Replacements in an antibody Fv against a bacterial plasmid stabilization protein

The target is a bacterial plasmid stabilization protein: MYRIVLSERFQKELKKKIKQDPKLWQKVTKTLKLLSKDINHPSLRLHKLSGRNNWSVSVSKSYRIMINLDNGIIFCVKSGTHEEVY

The starting Fv, with its heavy (HC) and light (LC) chains each numbered sequentially: VH: EVQLLESGGGLVQPGGSLRLSCAASGFTFDLSSMSWVRQAPGKGLEWVSSIENFLGFKYYADSVKGRFTISRDNSKNTLYLQMNSLRAEDTAVYYCARETTYEYRYYPAFDVWGQGTTVTVSS VL: QAVLTQPASLSASPGASASLTCTLRSGFSVGRFAIYWYQQKPGSPPQYLLRYYSDSNKQQGSGVPSRFSGSKDASANAGILLISGLQSEDEADYYCMIPHGQYWVFGGGTKLTVL

Predicted structure:
Amino acid sequence: MYRIVLSERFQKELKKKIKQDPKLWQKVTKTLKLLSKDINHPSLRLHKLSGRNNWSVSVSKSYRIMINLDNGIIFCVKSGTHEEVY
Amino acid sequence: EVQLLESGGGLVQPGGSLRLSCAASGFTFDLSSMSWVRQAPGKGLEWVSSIENFLGFKYYADSVKGRFTISRDNSKNTLYLQMNSLRAEDTAVYYCARETTYEYRYYPAFDVWGQGTTVTVSS
Amino acid sequence: QAVLTQPASLSASPGASASLTCTLRSGFSVGRFAIYWYQQKPGSPPQYLLRYYSDSNKQQGSGVPSRFSGSKDASANAGILLISGLQSEDEADYYCMIPHGQYWVFGGGTKLTVL
């Protein structure tokens, strides 16, 4: 199981998006709890990204989180649409 | 001046409860993740619990899981530790600690510590 | 379960250097962990000194003199805290720490005596 760490960038981006879609807060929280417990869960739809231990995970059809998996930590780098993350 | 001040320690019998508080000042409390670290008499440091500042994720050492609850009230700049079902081995000085902000090159550390509050669990 | 081992005590003379070790248990490779160091003087809370992962990924704590530095000894599977130009105020307990899963794990601590 991993610890979740949120970058300042991720927090600012999510805070802005939550104003437009308040349900997103709960979806992100649920996704990160699942990721912390079971990183291989199919609903996460993990995709490897360039760079060491960089991945994207699915929150919804239209929203993903870029994460780094290193030092026993899930570091949330940024979030957004498929195009904003990739 | 950045400060953390713990309170609520005391003498309690095994099976009892205590609630610790940590008053924060001199920084933006709601931007910082926070931890409790304890030190038994004559012993080393032991991490107890952490709470993440934005989404509120909570983490516990196995020795306290199910018995202790970490929480925070950002409107009061206060961190809490509710300790239930206390045991003799919970006897320690309890420190409140601030985690550094994660930067890309640097991972969090405990950069500010309070003076501690003493919990004694004894028959 | 990560287990960090530190010698219980170490003595060194003023002006000399002290090398404090933090050995990781078999099954953990020191190359994969950032090693955090804390100083605790008698009657006081701990104070963050520095973090060392590599020469290109390290951090000095605020106000911590440059005579405190970190390194690793891969052959010993250990993190190292080097204190050069020892001063009497360096007499303290020193703790190493690593992140492991959801936990922060501390070593048992080393009491440094400056004589």

The structures and changes in binding described here are all computed predictions, not measurements.

1. The first round pairs HC Y102V with LC F33S, and predicted binding is about the same. In CDR-H3, HC Y102 lies against target V5 and F75. The valine keeps only the F75 packing, while its backbone forms a hydrogen bond with that of target E8. LC position 33 just grazes target N71 with either side chain. Elsewhere, LC Q102 gains a backbone hydrogen bond to target M1, and HC E103 comes close to the like charge of target E8. These small gains and losses may cancel, and the starting design remains the parent sequence.

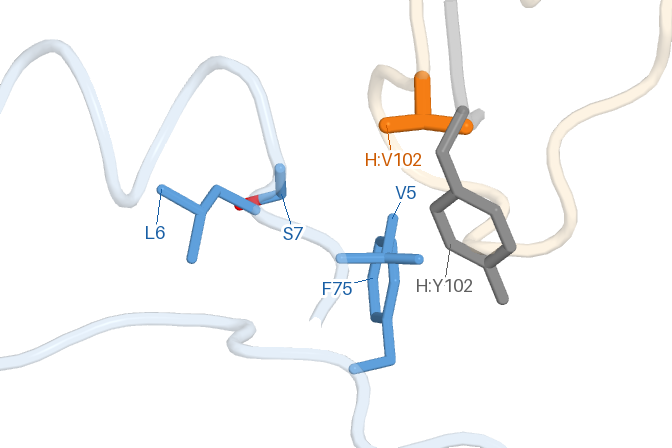
HC Y102V, with the old side chain in gray, the new one in orange, and target V5, L6, S7 and F75 in blue. Only one of the repeated predictions is pictured each time, with dashes for its possible hydrogen bonds; the description keeps to bonds found in a majority of the models.

2. HC Y107A is expected to bind about as well as the parent sequence. This CDR-H3 tyrosine only skims target N68 and D70, and the alanine settles against target I73. The ring seems to contribute little in this pose, which would explain why so large a truncation is tolerated. The replacement is not kept.

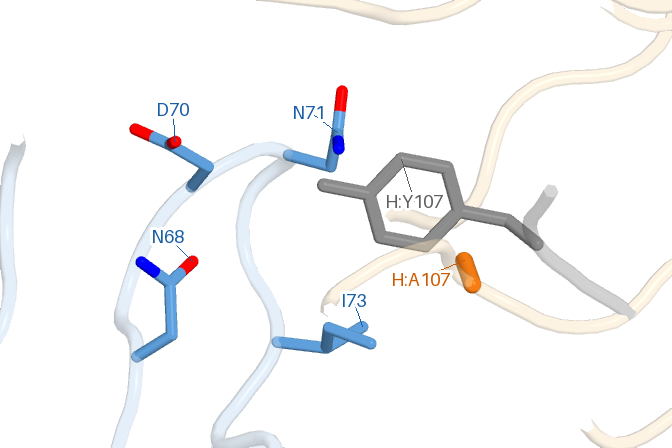
HC Y107A beside target N68, D70, N71 and I73.

3. LC Y103W leaves predicted binding essentially unchanged. Tyrosine and tryptophan both make only glancing contact with target R3 from CDR-L3, so the larger ring finds no new surface to cover. The parent sequence stands.

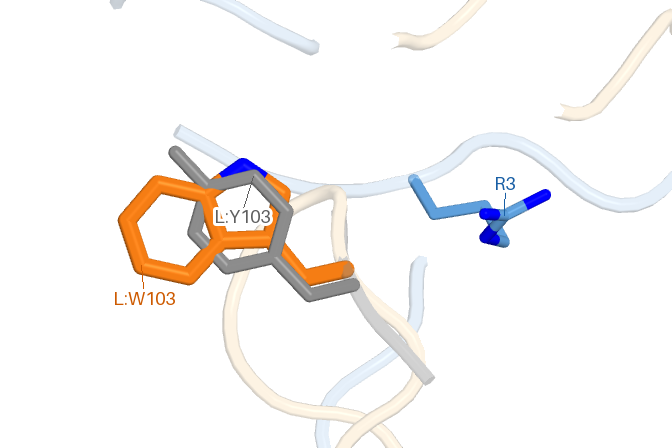
LC Y103W near target R3.

4. HC F57I is predicted to diminish binding. The CDR-H2 phenylalanine rests against I4 on a target strand and T29, L32 and K33 on a target helix. Isoleucine just brushes target I4 and L32 and loses the rest. It is still hydrophobic, but its shorter, β-branched side chain apparently cannot span the gap between strand and helix. HC F57 stays.

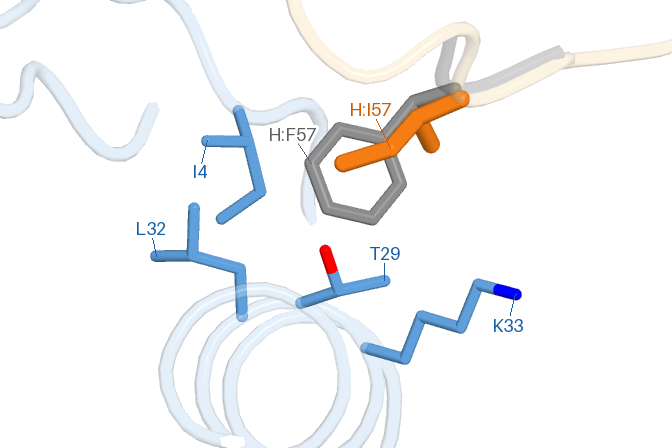
HC F57I with target I4, T29, L32 and K33.

5. With LC G101H, the prediction is for no real change in binding. The glycine sits at the fringe of target M1, Y2, R3 and G72. Histidine makes firmer contact with target G72, but its neighbor LC Q102 stops packing against target Y2. This looks like an even trade within CDR-L3, and it is not carried forward.

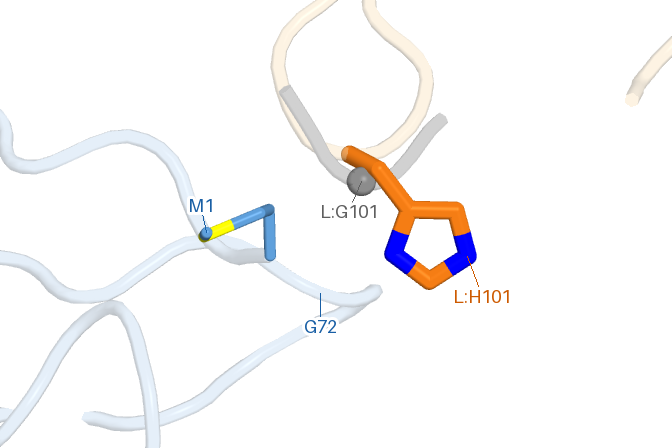
LC G101H near target M1 and G72.

6. HC F57M is expected to be a weaker binder than the parent sequence. Methionine reaches target I4 and K33 but gives up the ring's packing against T29 and L32. HC L55 picks up target L32 and HC Y107 picks up target I73, while HC Y102 loses target V5 and F75. A slender, flexible chain probably covers this helix face less well than a flat ring does, and the replacement is dropped.

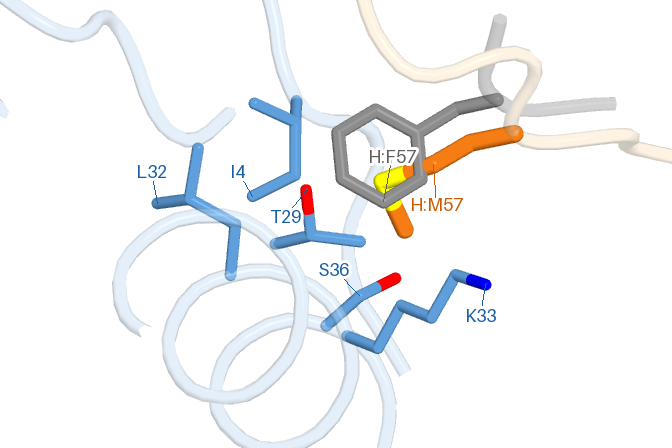
HC F57M among target I4, T29, L32, K33 and S36.

7. The HC F57L variant is predicted to bind more weakly and is set aside. Like methionine, leucine holds target I4 and K33 but loses T29 and L32. Taken with rounds 4 and 6, this suggests that hydrophobicity alone is insufficient here, and that the site favors the breadth of a phenyl ring.

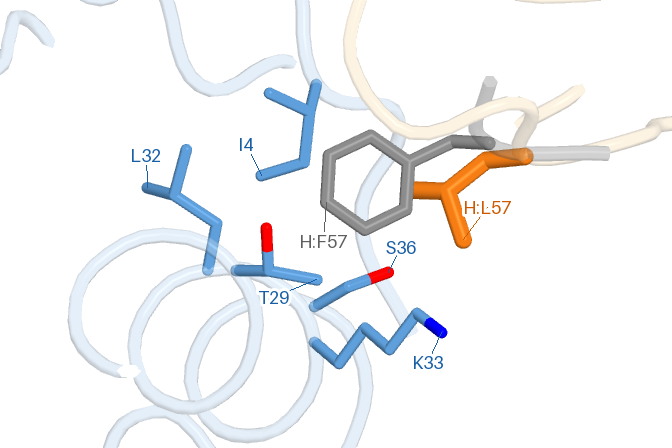
HC F57L among target I4, T29, L32, K33 and S36.

8. Combining HC F57Y with HC Y59W is predicted to diminish binding sharply. At HC 57, tyrosine retains only target K33, perhaps because its hydroxyl is hard to accommodate against a largely nonpolar patch. At HC 59, tryptophan still lies against target R3, but the original tyrosine's hydrogen bond to the backbone of target I4 is gone. Other contacts shift too: HC Y106 gains target N68, F75 and V77, HC Y102 loses target V5 and F75, and LC Q102 loses target Y2. The cost cannot be divided between the two replacements, and neither is kept.

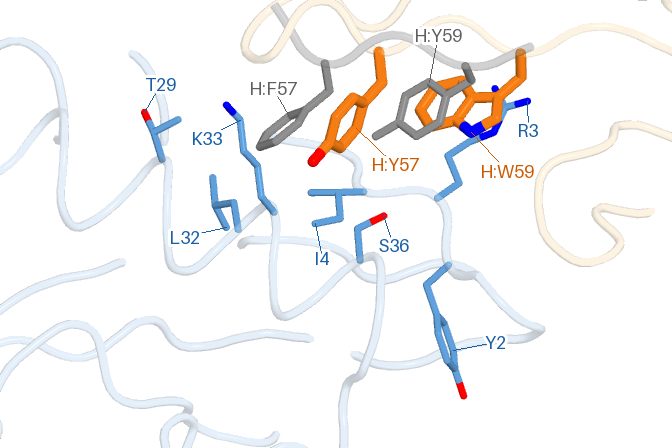
HC F57Y and HC Y59W with target Y2, R3, I4, T29, L32, K33 and S36.

9. HC N53D together with HC Y59N is expected to give a much weaker binder. In the parent sequence, HC N53 hydrogen-bonds to target Q11, and HC Y59 both packs against target R3 and bonds to the I4 backbone. The variant cannot be placed reliably on the target, so its contacts are unknown. Aspartate adds a charge and removes a side-chain hydrogen-bond donor, while asparagine lacks tyrosine's reach. Either could be responsible, and both are discarded.

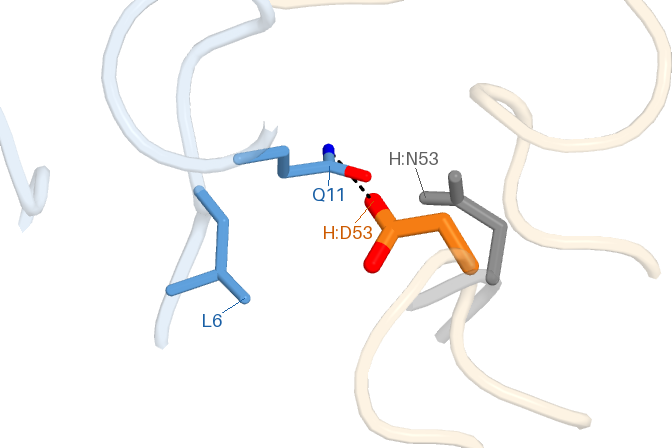
HC N53D near target L6 and Q11.

10. With HC F54V and HC Y59H, the Fv is predicted to bind far more weakly. HC F54 normally nestles against target L6 and the helical residues Q11, L14 and K15. Valine would plausibly leave much of that surface uncovered, and histidine may be too short to reach the target I4 backbone, but the modelled pose is too uncertain to check either idea. The parent sequence is retained.

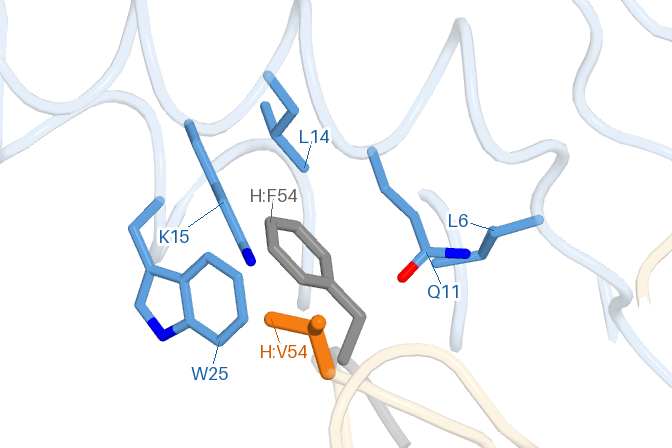
HC F54V with target L6, Q11, L14, K15 and W25.

11. LC W104A makes little difference to predicted binding. The tryptophan lies against target R3, whereas alanine has no persistent contact with the target. HC Y107 now packs against and hydrogen-bonds to that arginine, and LC R32 gains a salt bridge to target D70. Such compensation may be why losing the indole is tolerated. With no net gain, the parent sequence keeps LC W104.

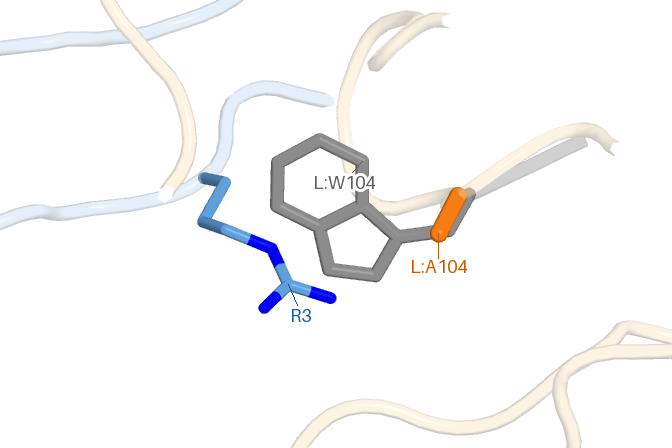
LC W104A beside target R3.

12. HC L55F is predicted to boost binding. Leucine contacts target L6 and W25. Phenylalanine keeps both and extends to L14, V28, T29 and L32 on the target helices. The likely explanation is that leucine underfills a hydrophobic hollow, and the larger ring buries more of it without displacing the neighboring CDR-H2 aromatics. This variant becomes the parent sequence.

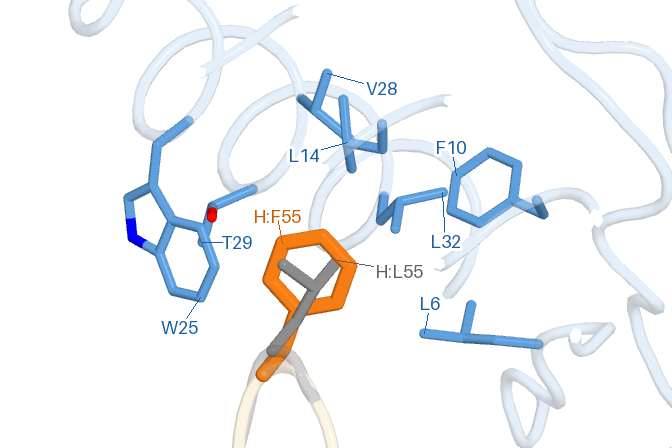
HC L55F among target L6, F10, L14, W25, V28, T29 and L32.

13. LC H100Y is expected to bind about as tightly as the new parent sequence. The histidine makes no lasting contact with the target, and the longer tyrosine only just reaches target N71. So light a touch apparently adds little, and the histidine stays.

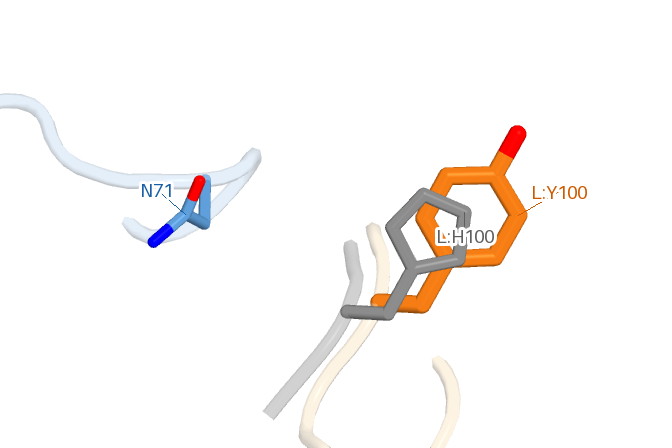
LC H100Y near target N71.

14. Predicted binding holds steady with LC F33Y. In the current parent sequence this CDR-L1 ring rests against target N71, and tyrosine does the same, with no new hydrogen bond to the target from its hydroxyl. The replacement is not adopted.

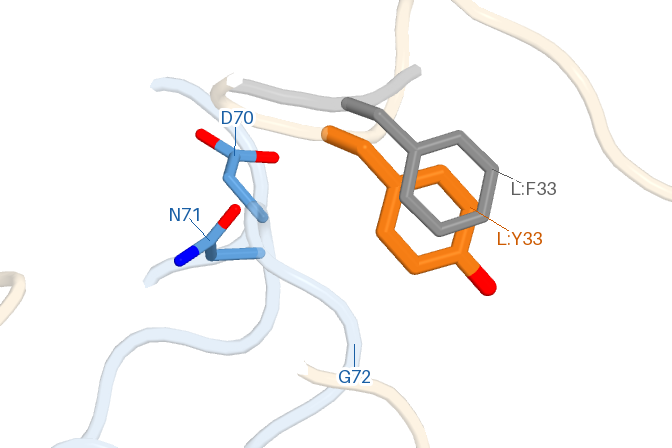
LC F33Y beside target D70, N71 and G72.

15. HC Y102S is predicted to be roughly neutral for binding. The tyrosine here lies across target V5, L6, S7 and F75. Serine retains only F75, while HC T101 gains a hydrogen bond to target E8. As in round 1, the ring seems dispensable despite its packing, possibly because a polar contact with target E8 offsets the loss. The parent sequence is unchanged.

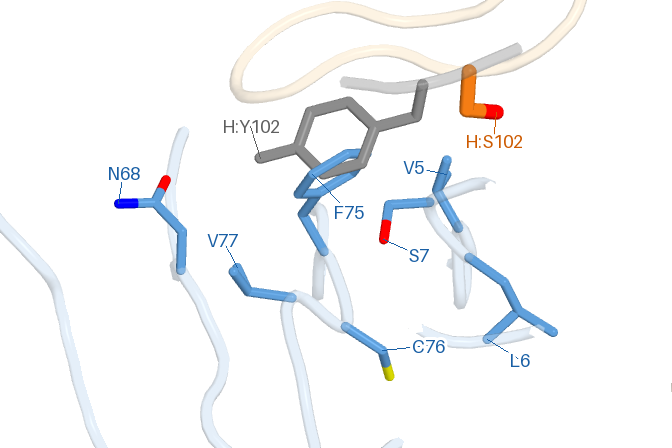
HC Y102S with target V5, L6, S7, N68, F75, C76 and V77.

16. HC F57D plus HC Y59W is expected to make a far weaker binder, and neither is kept. No dependable pose emerges, so the explanation rests on the parent sequence's contacts. Aspartate would put a charge where the phenyl ring meets target I4 and L32, a penalty that nearby target K33 may not repay. Tryptophan lacks the hydroxyl that bonds to the target I4 backbone. Their separate effects remain unresolved.

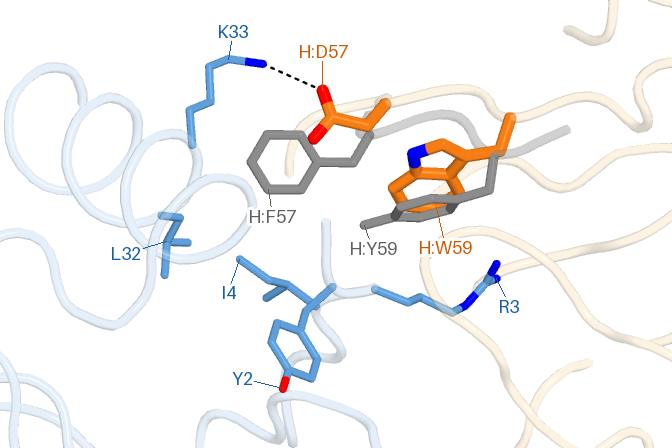
HC F57D and HC Y59W with target Y2, R3, I4, L32 and K33.

17. The variant carrying HC Y102R and HC Y107W is predicted to bind more tightly. Arginine exchanges the packing against target V5, L6, S7 and F75 for a salt bridge to target E8. At HC 107, the parent sequence's tyrosine hydrogen-bonds to target D70 and lies against D70 and F75. Tryptophan gives up that bond but spreads over target D70, N71, I73 and F75. In CDR-L1, the backbones of LC G31 and LC R32 gain hydrogen bonds to target R52 and the target N71 backbone, respectively, although LC R32 also approaches the like charge of target R52. Charge pairing and broader packing could both contribute, but neither replacement is tested alone. Both are carried forward.

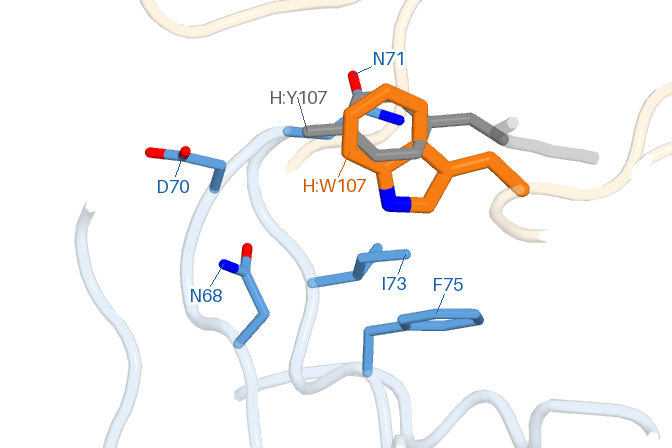
HC Y107W with target N68, D70, N71, I73 and F75.

The best design carries HC L55F, HC Y102R and HC Y107W. Its interface is modelled with confidence, and it is predicted to bind much more tightly than the starting Fv: VH: EVQLLESGGGLVQPGGSLRLSCAASGFTFDLSSMSWVRQAPGKGLEWVSSIENFFGFKYYADSVKGRFTISRDNSKNTLYLQMNSLRAEDTAVYYCARETTREYRYWPAFDVWGQGTTVTVSS VL: QAVLTQPASLSASPGASASLTCTLRSGFSVGRFAIYWYQQKPGSPPQYLLRYYSDSNKQQGSGVPSRFSGSKDASANAGILLISGLQSEDEADYYCMIPHGQYWVFGGGTKLTVL

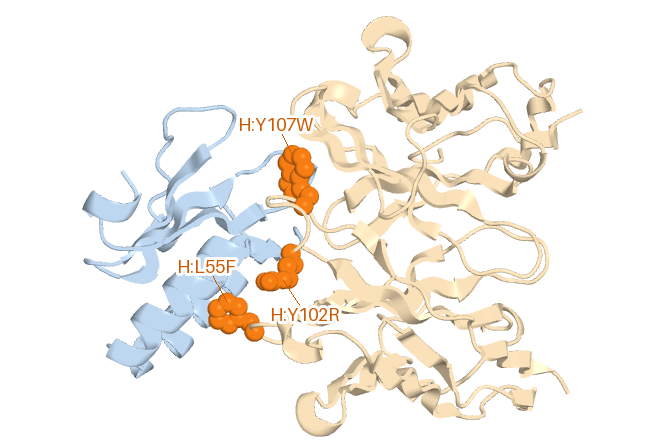
The final complex, with the target in pale blue, the binder in pale orange, and the side chains that differ from the start as orange spheres.

Against this target, the predictions favor an aromatic CDR-H2. HC F54, F55 and F57 cover the largely nonpolar surface formed by target I4 and L6 and the adjoining helices. Phenylalanine does better than leucine at HC 55, and better than isoleucine, methionine or leucine at HC 57, so aliphatic side chains are best avoided at both. Tyrosine or aspartate at HC 57, valine at HC 54 and aspartate at HC 53 all appear in variants with large predicted losses, but each comes with a replacement of HC Y59, which is never changed alone. The cautious choice is to preserve the whole group, including the hydrogen bonds from HC Y59 to the target I4 backbone and from HC N53 to target Q11.

In CDR-H3, the predictions favor the combination of arginine at HC 102, facing target E8, and tryptophan at HC 107, over target D70, N71, I73 and F75. Target R3 is held by a hydrogen bond from HC S50 and a salt bridge from HC E99, though neither position is tested. The light chain lines the target's N terminus and its loop around N71, and the replacements tried at LC 33, 100, 101, 103 and 104 leave predicted binding about the same. Extra bulk at that rim brings no predicted benefit, whereas the favored larger rings sit where there is hydrophobic target surface left to cover.